# Shaping a helical minibinder against a bacterial cyclase domain

A protein surface that mixes greasy side chains, charged groups and exposed backbone poses a chemical problem: a binder must cover the nonpolar parts without leaving polar groups cut off from both water and partners. Here that surface belongs to a bacterial adenylate/guanylate cyclase domain-containing protein, and the binder has 88 residues.

Target sequence: MLSGLRFFIRINSADLVGFTQLSEKILPEDLVILLNKIFSEFDKLSDRHGLEKIKTIGDAYMVASGLPTPRADHAKAAAEMALDMQQEISKFNLQHNFELCIRIGINTGPVVAGVIGTKKYIYDLWGDAVNTASRMESHGIPGTIQVSTKTYDLLHNQYIFKERGSIVVKGKGEMKTYLLIGRKV

Starting binder: GAFERRLFRMLRRARNEADYVRAVAYASGGWARAVARLADHRARAGESPEDRDRNDELLMQWREALSLLMEAYWQMMAFIRRERRRRQ

Here is the predicted structure of the unmutated complex.
Amino acid sequence: MLSGLRFFIRINSADLVGFTQLSEKILPEDLVILLNKIFSEFDKLSDRHGLEKIKTIGDAYMVASGLPTPRADHAKAAAEMALDMQQEISKFNLQHNFELCIRIGINTGPVVAGVIGTKKYIYDLWGDAVNTASRMESHGIPGTIQVSTKTYDLLHNQYIFKERGSIVVKGKGEMKTYLLIGRKV
Amino acid sequence: GAFERRLFRMLRRARNEADYVRAVAYASGGWARAVARLADHRARAGESPEDRDRNDELLMQWREALSLLMEAYWQMMAFIRRERRRRQ
């Protein structure tokens, strides 16, 4: 069990409108090939930023920063990954004439990490911080990066944010969130 | 659930390409149903917290079904590649 300050991102590859509508029009085989291409590029980004890929769930791509080895710049690495993912989707859309959008949610907090399963071992994360990151994504705006206040507090001196205000999150009540716009000059 | 268990049973028992094609078709059917349920909800849903919660549940089911379809497809392709190497 890992305790203390650990940071994680839950990043989903597409918004519901673009990907769901596409899924109604193309063969399942072609959708799987498309996702494999996108996730392969995200794998390269994860490796470049030193992030730990946790899993994919359908069109969702989940990474953690500061695991398994703690790092002082864990929040910065997560933000850089998120910004690069948005740019990678833009490049992918231009190359393939698609209009996919991704929503990215980032939260910072302690998590429990472990291996699960008896036949196929899956490295996974648990805890309130994981659920909060998922909510940042699911209540986000297509094409944006939504971060929790905890993540904003770590990054506001280095990155440009737009305050989104409070959103209502099931099981959490109202939460103040921010949109990561870009890097400070 | 029952869908996932049956799919993995089909994949575990598969012995030829046709078996894998049937498993992928089964997974495709499950995914198609998840797509339909999500689309139907969105056509009727408002902005209430209950409607948002239901959307999140259906989206997770859609994501899980897609993940299973991807698994079935990858196992089929692994089988096909293995058979090509054996014949060479």

All structures and outcomes here are computed predictions, not assay results. Each mutant carries a change to the binder and is compared with the best design so far, from which it is made.

## Helix 2 and the near end of helix 3

What is the verdict on V21R?

Prediction: Beneficial, and the change is carried forward. The starting binder has no reliable placement on the target, whereas this mutant does. The new arginine in helix 2 makes no consistent target contact, however, so direct contacts do not explain the gain.

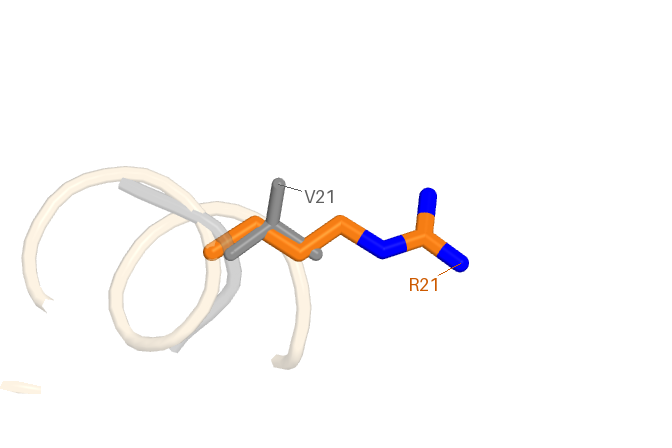
V21R, with the old side chain gray and the new one orange; target residues are blue in close-ups, but none is near enough to appear here. These views use one predicted model apiece and draw its polar contacts as dashes; a bond that most other predictions lack is treated as absent in the text.

Suppose someone swaps in A32L. Is that an upgrade for binding?

Prediction: No, more of a wash, so alanine stays. Alanine at this helix 2 position has no regular partner. Leucine reaches target P28, and binder M70 gains contact with target F39, but the extra packing brings no clear benefit.

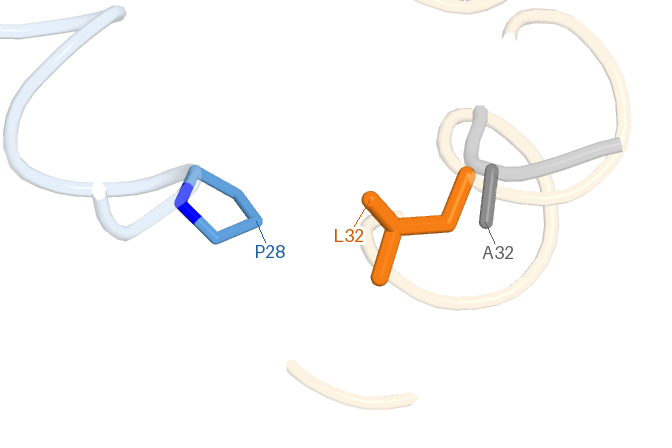
A32L beside target P28.

After P49E, does binding to the target go down?

Prediction: No, it stays level, and proline remains. Proline in helix 3 has no lasting target contact, and glutamate only grazes target K170. A salt bridge also appears between binder R21 and target E29, without an overall gain.

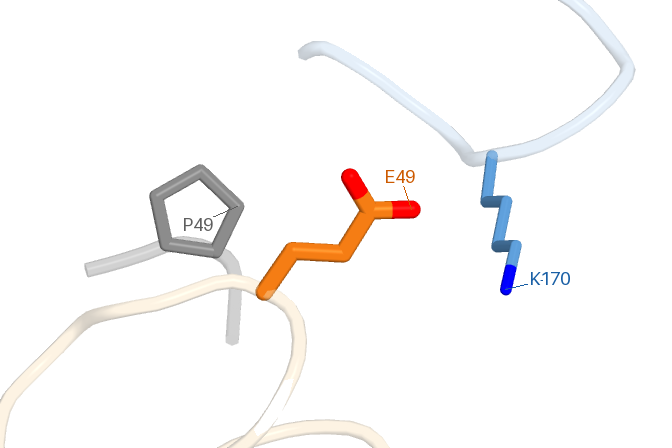
P49E near target K170.

## Facing the target's helix

What is the verdict on Y73D?

Prediction: Detrimental. Tyrosine in helix 3 lies against target E29, V32 and I33; with aspartate, the binder has no dependable placement. Losing the broad ring and bringing a negative charge near target E29 probably both hurt.

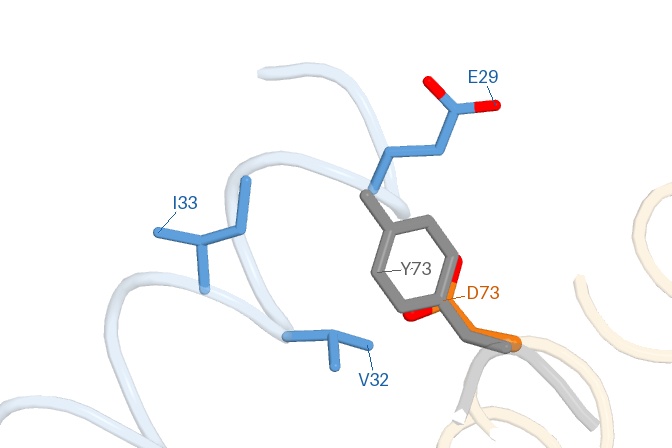
Y73D with target E29, V32 and I33.

Would swapping in S28N be an upgrade?

Prediction: No, binding is expected to be about the same, so serine stays. Serine in helix 2 skims target P28, while the larger asparagine rests against it. A polar amide may gain little from touching a nonpolar ring.

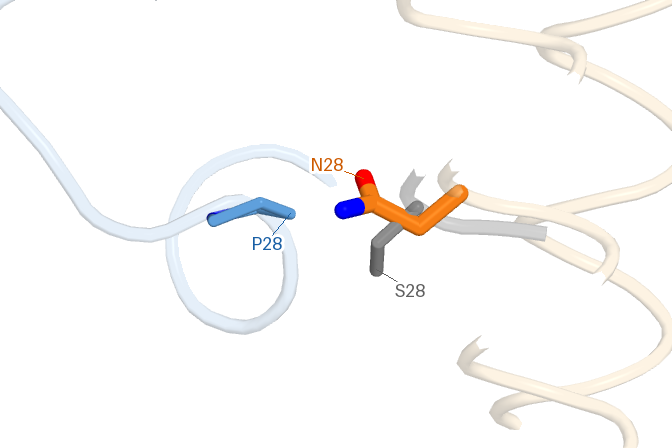
S28N beside target P28.

## Polar contacts around the target's loops

Does binding fall after S67M?

Prediction: Yes, it falls. Serine in helix 3 hydrogen-bonds to the backbone of target G58, and the mutant cannot be placed with confidence. Methionine lacks the hydroxyl and is probably too long to sit so near the target's main chain.

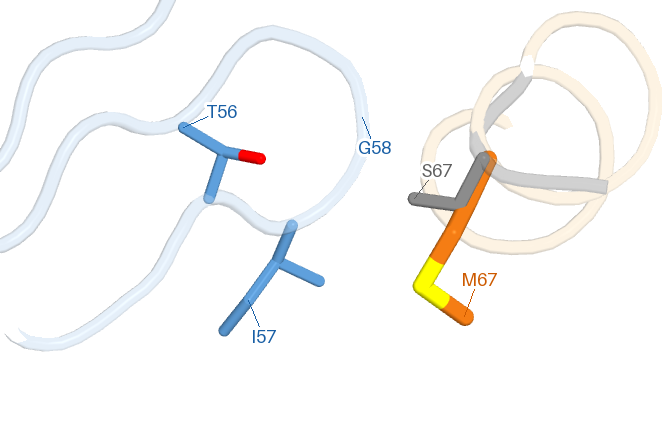
S67M with target T56, I57 and G58.

What is the verdict on E71P?

Prediction: Strongly detrimental. Glutamate forms a salt bridge with target K120, whereas the mutant has no convincing bound arrangement. Proline removes the charge and, lacking a backbone NH, probably also distorts helix 3. This mutant cannot separate those effects.

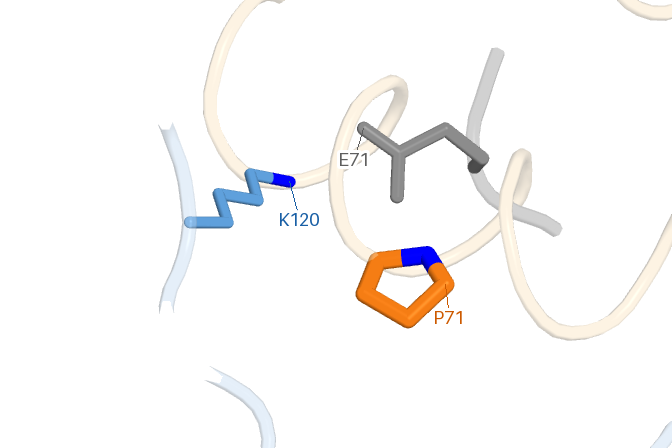
E71P laid onto the earlier design's pose, with target K120.

Suppose R42V goes in. Is that an upgrade?

Prediction: No, a downgrade. Arginine in helix 2 only brushes target D15 and T20, and valine keeps no regular contact. Binder R63 also loses its packing against target I57, and binder S67 its hydrogen bond to target G58, although binder M70 now meets that glycine. The arginine may help seat the wider interface.

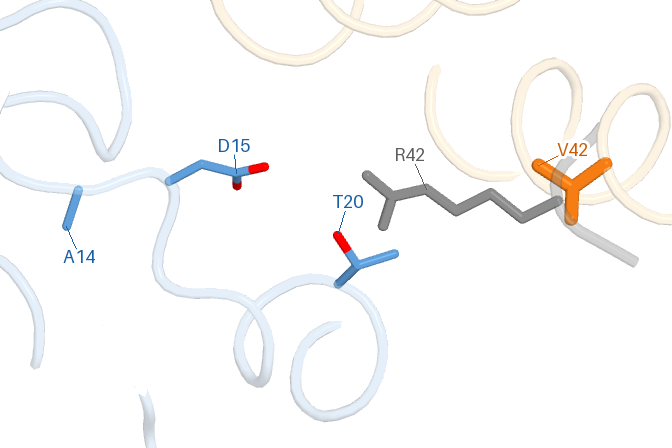
R42V with target A14, D15 and T20.

## The nonpolar patch

After M70L, does binding go down?

Prediction: Yes, it goes down. Methionine in helix 3 touches target V32 and L35, while leucine holds only V32. New packing between binder W62 and target T20 does not compensate. Both side chains are greasy, so methionine's reach and flexibility probably make the difference.

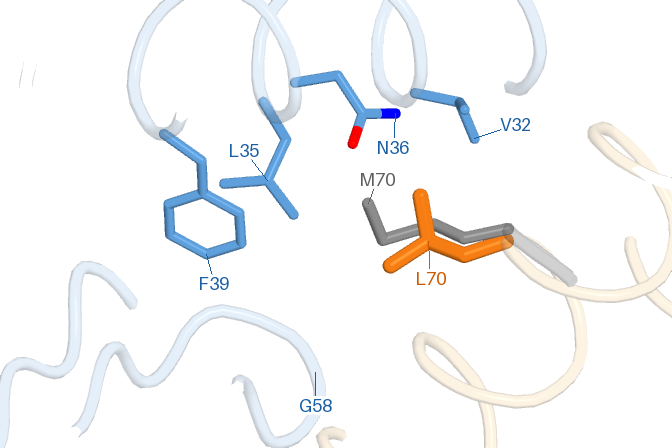
M70L with target V32, L35, N36, F39 and G58.

What is the verdict on W31F?

Prediction: Strongly beneficial, making V21R+W31F the best design so far. Tryptophan in helix 2 rests on target L31, whereas phenylalanine meets target S23, P28 and L31. Binder V24 gains target E29, and binder V35 gains target S23 and E24, though binder Y73 loses target E29. The smaller ring seems to let helix 2 settle more closely along the target.

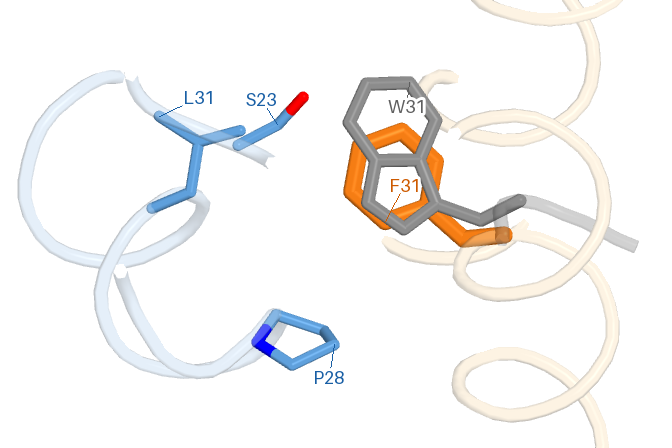
W31F with target S23, P28 and L31.

## Around the turn between helices 2 and 3

Would P49E be an upgrade now that binder F31 is in place?

Prediction: No, a wash again, and proline stays. Neither residue holds a target contact in this background, which suggests that the position lies outside the working interface.

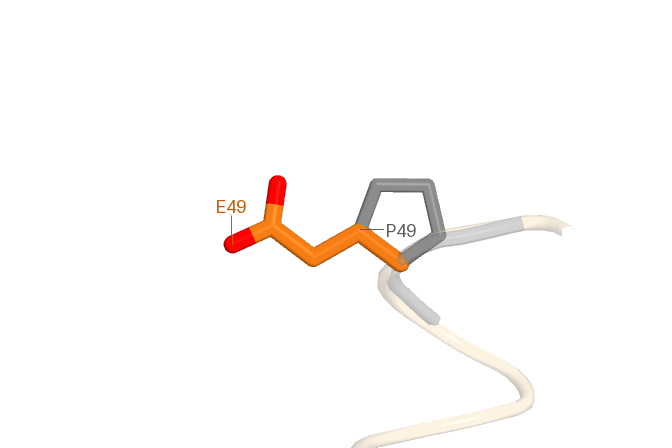
P49E, with no target residue near enough to draw.

Does binding drop after A39Y?

Prediction: Yes, sharply. Alanine in helix 2 sits against target E24. Tyrosine packs against target T20 and E24, and hydrogen-bonds to target T20 and to the backbone of T20 and Q21. Elsewhere, binder R63 gains a backbone hydrogen bond with target G58 and binder Y73 regains target E29, but binder E71 loses its salt bridge to target K120. The bulky ring may shift the binder at a cost that the added contacts cannot repay.

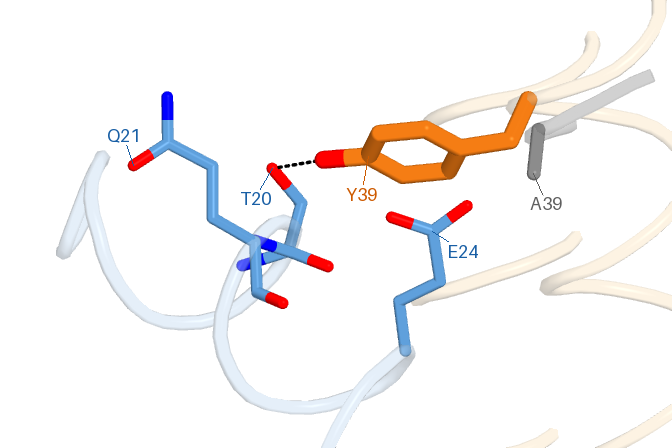
A39Y with target T20, Q21 and E24.

## Along helix 3

What is the verdict on W74N?

Prediction: Beneficial, so V21R+W31F+W74N becomes the best design so far. Tryptophan has no consistent partner, while asparagine hydrogen-bonds to target N36. Binder R63 adds packing against target G58, and binder Y73 recovers target E29. A compact amide, able to donate and accept hydrogen bonds, appears well matched to the amide opposite.

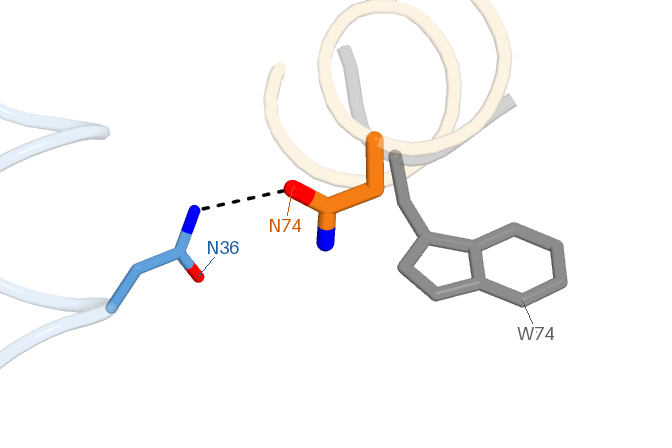
W74N beside target N36.

Suppose someone swaps in W62Y. Is that an upgrade?

Prediction: No, a large downgrade. Tryptophan covers target F19, T20, S23 and D59 and hydrogen-bonds to S23, while tyrosine merely grazes F19 and D59. Binder F31, V35 and L38 lose contact with target P28, S23 and T20, respectively. Binder R63 gains a backbone hydrogen bond to target G58, packing with target A60 and a salt bridge to target E137, without rescuing the mutant. The indole's breadth and NH probably anchor both helices.

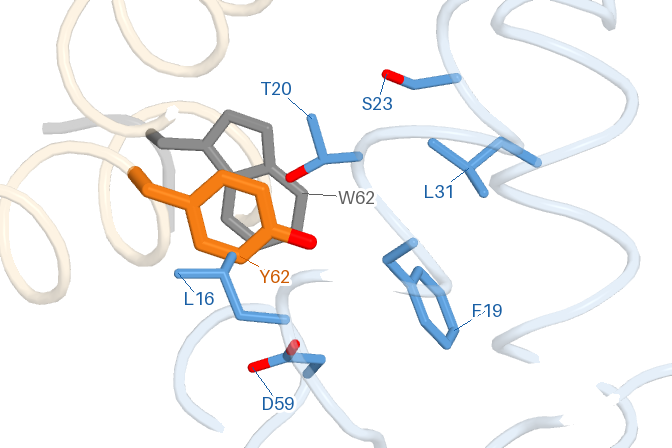
W62Y with target L16, F19, T20, S23, L31 and D59.

After Q61E, does binding go down?

Prediction: No, it holds level, and glutamine stays. Neither side chain engages the target consistently, which may explain why the added charge is tolerated. A new backbone hydrogen bond between binder R63 and target G58 brings no evident advantage.

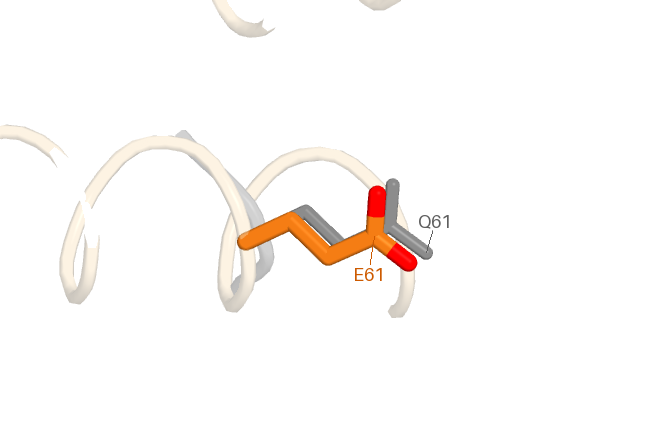
Q61E, with no target residue near enough to draw.

What is the verdict on N74Y?

Prediction: Detrimental. The hydrogen bond to target N36 disappears, tyrosine finds no lasting partner, and binder L66 loses contact with target L31. As with tryptophan at this position, a large ring seems a poorer fit than a short amide.

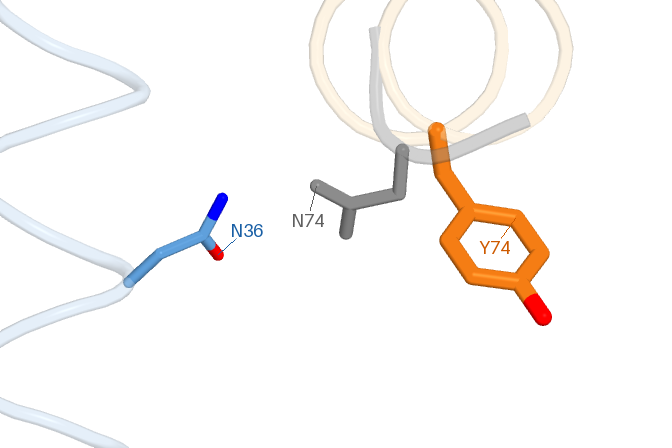
N74Y beside target N36.

## What this target wants from a binder

The best design overall is V21R+W31F+W74N, predicted to bind far better than the start through a confidently modelled interface.

Final sequence: GAFERRLFRMLRRARNEADYRRAVAYASGGFARAVARLADHRARAGESPEDRDRNDELLMQWREALSLLMEAYNQMMAFIRRERRRRQ

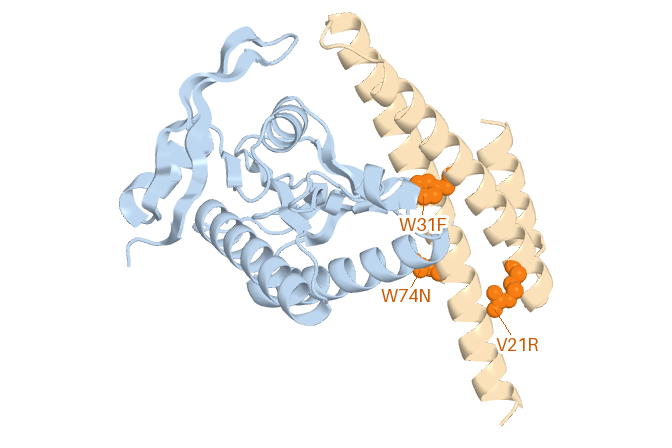
The final complex, with the target pale blue, the binder pale orange and the side chains changed by V21R+W31F+W74N as orange spheres.

On binder helix 3, the predictions favor tryptophan at 62 against target F19 and S23, flexible methionine at 70 against target V32, L35 and F39, and tyrosine at 73 over target V32 and I33. Binder L66 and L69 complete the nonpolar face, though neither is varied here. Around that face they favor matched polar groups: serine at 67 for the backbone of target G58, glutamate at 71 for target K120, and asparagine at 74 for target N36. Binder D53 and R63 add modelled salt bridges to target K170 and D59, respectively.

On binder helix 2, they favor phenylalanine over tryptophan at 31, small alanine at 39, and arginine over valine at 21 and 42. Binder R42 hydrogen-bonds to target T20 in the final design, despite lying near the like charge of target R10.

The predictions argue against bulky replacements at binder positions 39, 67 and 74, a smaller ring at 62, leucine at 70, proline at 71 and aspartate at 73. The changes tried at 28, 32, 49 and 61 matter little. Overall, they favor side chains sized to let both helices lie against the target, since extra contacts alone do not ensure better predicted binding.